# Substitutions in an antibody Fv against a DRBM domain-containing protein

The target was a DRBM domain-containing protein from sordariomyceta.

Target sequence: MPSRAHSSSGSSASSTSSWQDRLEEICRGAQLMPPVFQIVSDRRGGRTAWSSRVTVYGQTLAARYWYDGKNLNNAREDAAECAIKWLGTVNDQPRYRSWGTWY

Starting Fv, with VH and VL each numbered sequentially: VH: QVQLVQSGAEVKKPGASVKVSCKASGYTSNVYFIHWVRQAPGQGLEWMGRIWEVINQPKYAPRLQDRVTMTRDTSTSTVYMELSSLRSEDTAVYYCARGSLLPLTPDMVWGQGTTVTVSS VL: DVVMTQSPLSLPVTLGQPASISCKSSQSLLDSKGYNYLNWFQQRPGQSPRRLIYKVSERDSGVPDRFSGSGSGTDFTLKISRVEAEDVGVYYCMQLLRGQFTFGQGTRLEIK

Computed backbone of the complex, before any changes:
Amino acid sequence: MPSRAHSSSGSSASSTSSWQDRLEEICRGAQLMPPVFQIVSDRRGGRTAWSSRVTVYGQTLAARYWYDGKNLNNAREDAAECAIKWLGTVNDQPRYRSWGTWY
Amino acid sequence: QVQLVQSGAEVKKPGASVKVSCKASGYTSNVYFIHWVRQAPGQGLEWMGRIWEVINQPKYAPRLQDRVTMTRDTSTSTVYMELSSLRSEDTAVYYCARGSLLPLTPDMVWGQGTTVTVSS
Amino acid sequence: DVVMTQSPLSLPVTLGQPASISCKSSQSLLDSKGYNYLNWFQQRPGQSPRRLIYKVSERDSGVPDRFSGSGSGTDFTLKISRVEAEDVGVYYCMQLLRGQFTFGQGTRLEIK
């Protein structure tokens, strides 16, 4: 089960630029397919934890943490942040597997 | 029309540092790196590194990584390259250039160059 | 480190005739997705460099169609089908794979 409950500082307000908005802008400006998010869940001991993956530029990146069901947007924000950081280093990285495993 | 305007020529003594600025005028989107490339007199081009305005994670050429620092000021659309512990062989024209984040997009725009002379 | 080797280093050409510049890399530039990370640049006398070609064969905006690029892996070629006076300058190949960018030595194109 997820052991990393995390208080998120992510924004759900439309008045601040979110990681999801920034990722979409980057994909559009770079003429890539829009990012595609997937919500995943894991249930243990009567509790459900939630996370997200995002597919961008042919790679699927997973969020770092698991979230309460009230905070699904934070899961997507986490995944989006990971994808943006990956995009900034995609040409610098060693060989990269299609689902995010490193060598 | 996007232009990159660099700071003026510098004359420095060995052991000093130089900080060159590169200001984007017009439009600069978050899908571009700013690269730094230098050219010693009569020599070819040498890539020094690049920086991305979205995430402050510069990448430096290994030969220079101990002496080069690249920073940004997003409020003024300006990128800086600082080279420390200057030597006479650092005498060169220093260019900034805007290049795409990914190799799929066109357009690379170069600044006018900044001459840095290192002499006793 | 990847080494980029150009030939010839000096290329005198008659106006209106073709020109060809070779660039060889010490390592394959082909990634797992089929991209070759090879660019060509032109530096006219007294000017900043200008990109001509990206991804081996794609012309940059405003580049005349007399310029073409080809190659794969370790061997790449820039061709000018009909040299004009404005083409005088130094031509560089550059790799941008594996976290470092490396330029070739340059090929000086001159009108003879």

Every structure and binding outcome here came from prediction, and none was measured.

## VH T105E + VL L97I

When VH T105E + VL L97I was introduced into the starting design, predicted binding was weakened. Neither original residue had touched the target consistently, and the new design could not be placed reliably, so contacts did not explain the loss. The starting design remained the parent.

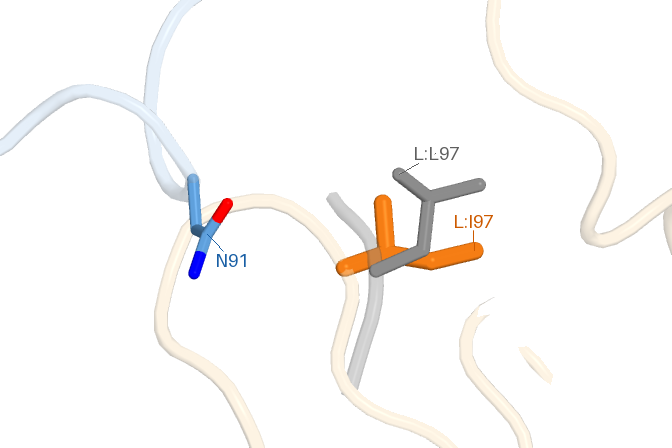
VL L97I overlaid on the parent's pose near target Asn91, with the old side chain gray, the new one orange and the target blue. Each close-up shows one of several predicted models, with close polar atoms joined by dashes; the description keeps to bonds found in a majority of the models.

## VL E58N + G99N

Following VL E58N + G99N, the target was predicted to be bound about as well as by the parent. Although the pose shifted, VL position 58 still made no lasting contact, and VL Asn99 only grazed target Asn91 and Asp92, as glycine had. Neither substitution was kept.

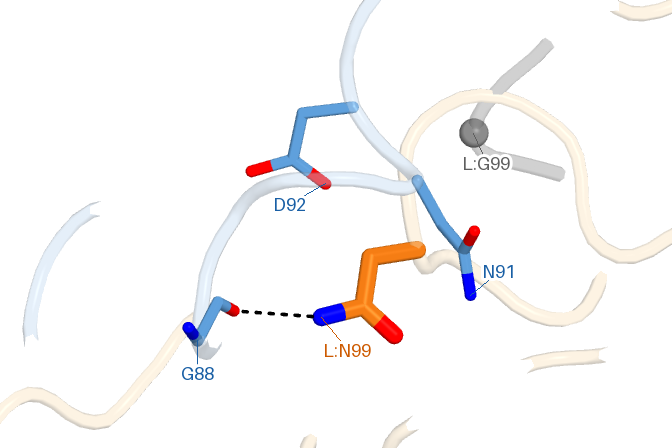
VL G99N beside target Gly88, Asn91 and Asp92.

## VL K33D

The binder bearing VL K33D outperformed the parent in the predictions and replaced it. The lysine had made no stable contact, whereas the aspartate lay against target Arg95. Reversing the charge probably suited this arginine-bearing loop. Elsewhere, VH Lys59 gained a salt bridge to target Asp92, and VL Arg98 settled against target Asp92 and Gln93.

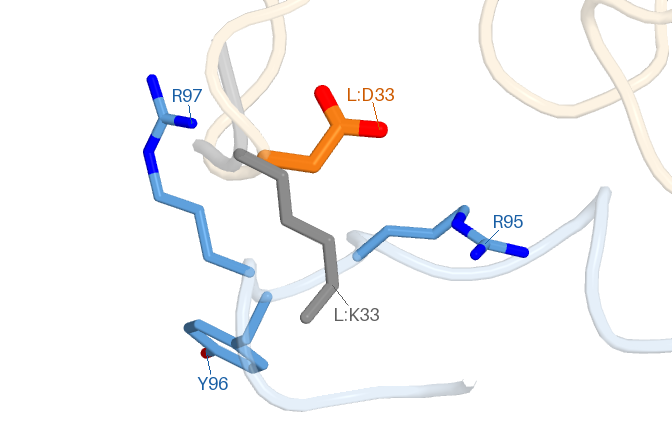
VL K33D near target Arg95, Tyr96 and Arg97, with the old binder overlaid on the new pose.

## VL Y37W

With VL Y37W introduced, modelled binding was weakened, and the parent was retained. The tyrosine had brushed target Arg95, but the tryptophan found no steady partner. VL Arg98 also lost its packing against target Asp92 and Gln93, and VH Val54 left target Ile26, suggesting that the larger ring disturbed the wider fit.

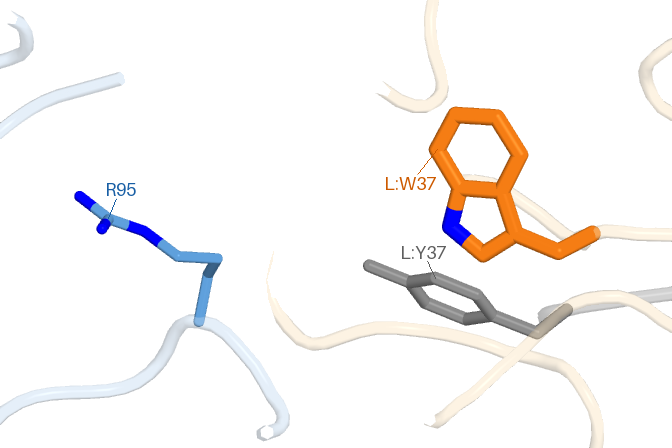
VL Y37W beside target Arg95.

## VH F33H + VL S32N

Following VH F33H + VL S32N, the target was predicted to be bound better, and both substitutions were carried forward. VH His33 hydrogen-bonded to the backbone of target Gly88, where phenylalanine had only packed, although VH Arg50 lost its bond there.

VL Ser32 had bonded to the backbone of target Arg95. The asparagine did so through its own backbone, and also packed against and hydrogen-bonded to target Tyr96. Neighbouring VL Asp31 and Asp33 gained contacts along that loop. Polar pairing plausibly helped, but neither substitution was tested alone.

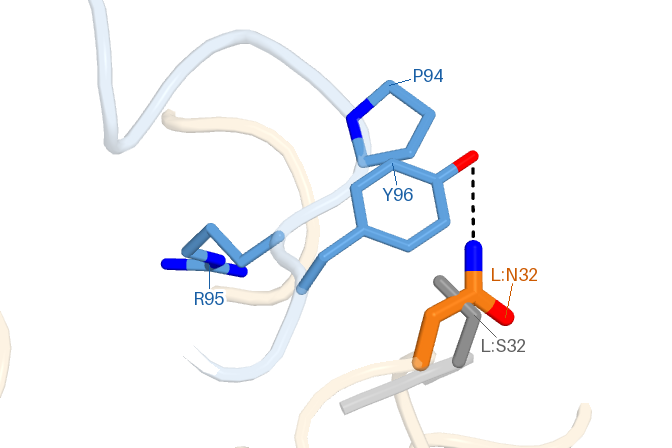
VL S32N near target Pro94, Arg95 and Tyr96, with the old binder overlaid on the new pose.

## VH L101F + L102Y

The design bearing VH L101F + L102Y was predicted to outperform the parent and took its place. VH Leu101 had rested against target Leu87. In a shifted pose, the phenylalanine reached target Ile26, Ala30, Leu32, Leu87 and Val90, keeping the backbone hydrogen bond to Asn91.

VH Leu102 had covered target Leu32, Tyr57, Leu87 and Val90, whereas the tyrosine met target Trp102. The phenyl ring appeared to take over much of this hydrophobic patch, though the gain belonged to the pair.

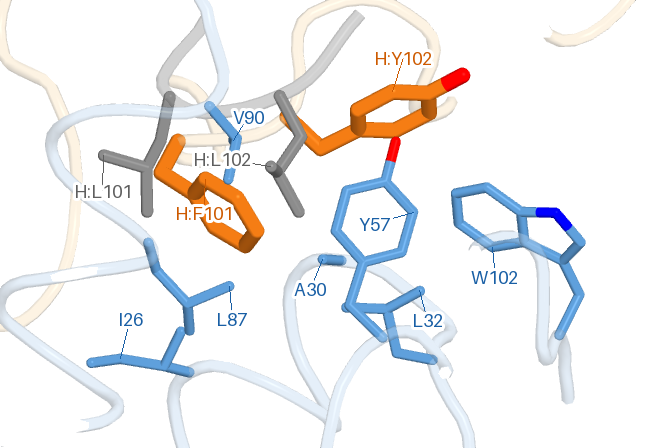
VH L101F + L102Y among target Ile26, Ala30, Leu32, Tyr57, Leu87, Val90 and Trp102.

## VL G99T

When VL G99T was introduced, predicted binding was essentially unchanged. Threonine preserved glycine's main-chain hydrogen bond with target Asn91 and added a bond to target Asp92. A new hydrogen bond may do little more than replace one to water, and the substitution was not kept.

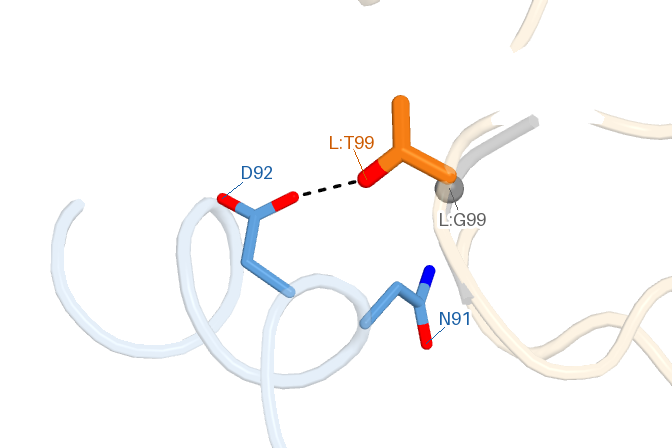
VL G99T beside target Asn91 and Asp92.

## VH V54Y + VL L97E

Following VH V54Y + VL L97E, modelled binding was far worse, so the parent stayed. VH Val54 had touched target Arg22 and Ile84. In a shifted pose, the tyrosine met target Arg22 and Ile26 and hydrogen-bonded to Glu25, while VH Val31 lost target Arg22 and Glu25. VL Glu97 lacked leucine's backbone hydrogen bond to target Arg95. Either the added bulk or the loosened loop could have been responsible.

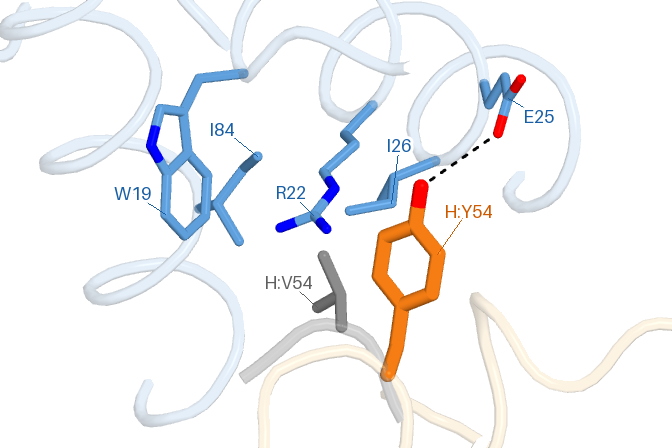
VH V54Y among target Trp19, Arg22, Glu25, Ile26 and Ile84.

## VL Y37L + R98P

The binder bearing VL Y37L + R98P greatly underperformed the parent in the predictions and was dropped. VL Tyr37 had leaned on target Arg95, and VL Arg98 had lain along target Asp92, Gln93 and Pro94, bonding to the Gln93 backbone. No reliable pose emerged to show what became of these contacts.

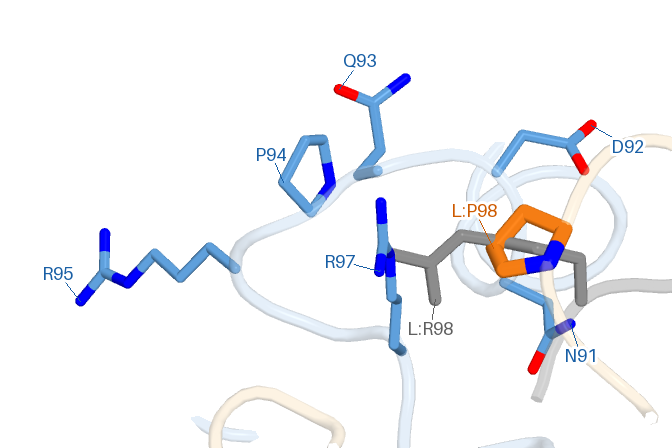
VL R98P, from the paired design, near target Asp92, Gln93, Pro94 and Arg95.

## VL R98P

When VL R98P alone was introduced, predicted binding was greatly weakened, and the parent stood. Of arginine's contacts, proline kept only target Pro94, and VH Phe101 lost target Leu32 and Val90. New salt bridges elsewhere did not compensate. The short, rigid proline probably could not follow the target loop, which may also have accounted for the preceding loss.

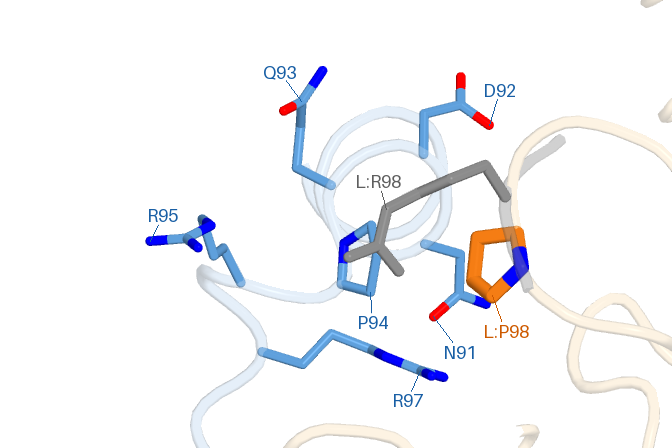
VL R98P alone beside target Asp92, Gln93, Pro94 and Arg95.

## VL N32W + R98I

Following VL N32W + R98I, the target was expected to be bound far worse, and neither substitution was kept. The pose shifted, and VL Trp32 lay against target Arg95, Arg97 and Trp99 without asparagine's main-chain bonds to those arginines. VL Ile98 merely skimmed target Asp92, giving up Gln93 and Pro94. The cost of each substitution could not be separated.

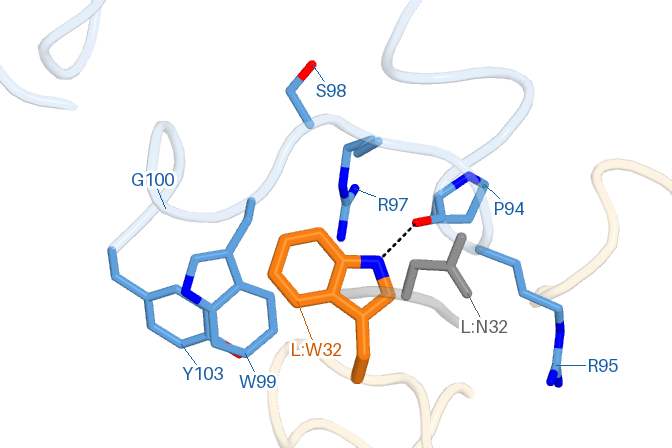
VL N32W near target Pro94, Arg95, Arg97 and Trp99.

## VL R98H

The design bearing VL R98H fell far below the parent in computed binding and was set aside. Histidine held none of arginine's contacts, and VL Leu97 lost its backbone bond to target Arg95. Arginine's reach apparently outweighed any repulsion from that nearby positive residue.

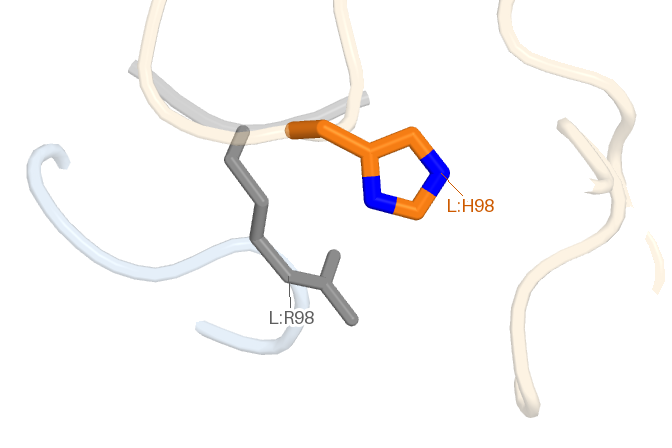
VL R98H, with the old binder overlaid on the new pose and no target residue close enough to draw.

## VH Q57S + VL N32Q

When VH Q57S + VL N32Q was introduced, predicted binding was much weaker, and the parent was retained. VH Gln57 had packed against target Gly88 and bonded to its backbone, while VL Asn32 had held target Arg95 to Arg97. Side-chain length may have mattered at either site, but without a dependable pose the cause stayed open.

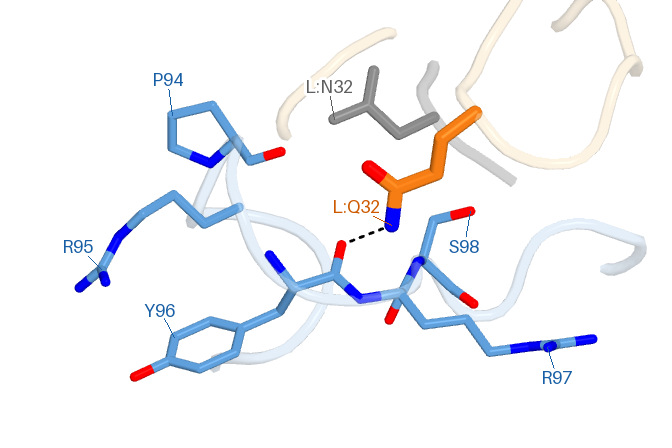
VL N32Q near target Pro94, Arg95, Tyr96 and Arg97.

## VH K59T

Following VH K59T, the target was predicted to be bound about as well as by the parent, which stayed in place. Threonine gave up lysine's salt bridge to target Asp92, and VL Arg98 lost its Asp92 packing and its bond to the target Gln93 backbone. These contacts seemed dispensable, so they alone did not explain that arginine's importance.

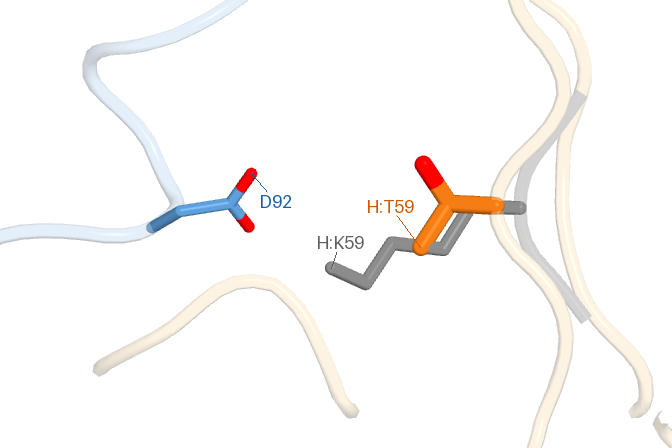
VH K59T beside target Asp92.

## VH P106H + VL D31L

The binder bearing VH P106H + VL D31L was predicted to underperform the parent by a wide margin and was discarded. VH Pro106 had touched target Gln31. VL Asp31 had packed against target Pro94 and Arg95, pairing with the arginine's charge and bonding to its backbone. Neither replacement made lasting contact. Losing the acidic partner was a plausible cause, though it was not isolated.

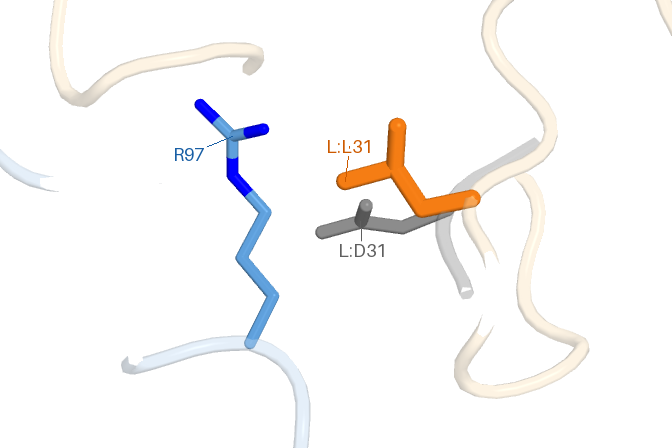
VL D31L near target Arg97, with the old binder overlaid on the new pose.

## VH W52L + F101I

When VH W52L + F101I was introduced, modelled binding was greatly weakened, and the parent was kept. VH Trp52 had spanned target Ile26, Ile84, Leu87 and Gly88, whereas leucine scarcely reached Ile84. VH Ile101 touched target Ile26, Leu87 and Gly88 but lost Ala30, Leu32, Val90 and the bond to Asn91. Together, the smaller side chains probably left the hydrophobic patch underfilled.

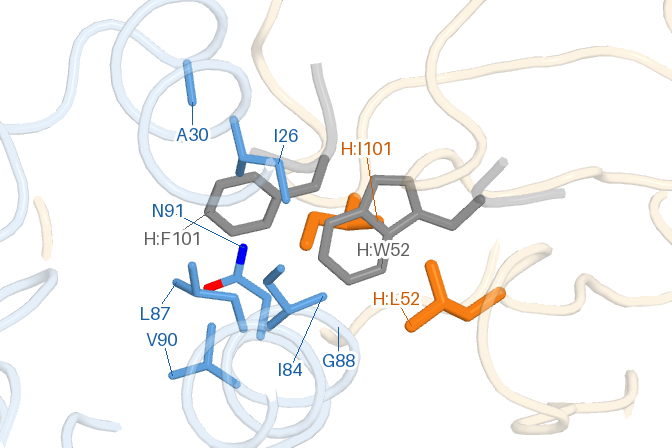
VH W52L + F101I among target Ile26, Ala30, Ile84, Leu87, Gly88, Val90 and Asn91.

## The final design and the target's preferences

The best design combined VH F33H + L101F + L102Y with VL S32N + K33D. It was predicted to bind far better than the start, with a confidently modelled interface.

Final sequence: VH: QVQLVQSGAEVKKPGASVKVSCKASGYTSNVYHIHWVRQAPGQGLEWMGRIWEVINQPKYAPRLQDRVTMTRDTSTSTVYMELSSLRSEDTAVYYCARGSFYPLTPDMVWGQGTTVTVSS VL: DVVMTQSPLSLPVTLGQPASISCKSSQSLLDNDGYNYLNWFQQRPGQSPRRLIYKVSERDSGVPDRFSGSGSGTDFTLKISRVEAEDVGVYYCMQLLRGQFTFGQGTRLEIK

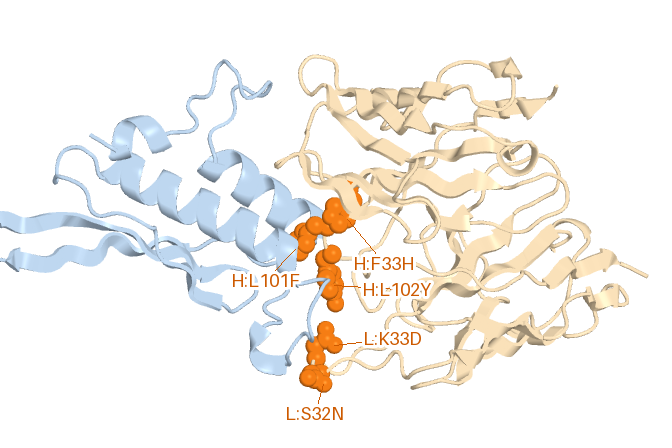
The final complex, with the target pale blue, the binder pale orange and side chains that differ from the start as orange spheres.

On the target's helices, around Ile26, Ala30, Ile84 and Leu87, the predictions favored broad aromatic side chains at VH 52 and 101, accompanied by VH Tyr102 and a compact VH Val54. Polar VH His33 and Gln57 belonged to the favored combination, offering hydrogen bonds to the backbone of target Gly88, although only the glutamine held that contact in the final model. All these preferences came from paired substitutions.

Along the target stretch from Asn91 to Arg97, the predictions favored aspartates at VL 31 and 33 near target Arg95, asparagine at VL 32 pairing with the backbone, tyrosine at VL 37 and a long arginine at VL 98. Single substitutions supported positions 33, 37 and 98 most directly. VH 59 and VL 99 tolerated threonine without benefit.

The predictions disfavored lysine at VL 33, tryptophan at VL 37 and every replacement tried for VL Arg98. They also went against designs that shrank the VH aromatic pair or gave up the hydrogen bonds between VL 31 or 32 and the target backbone.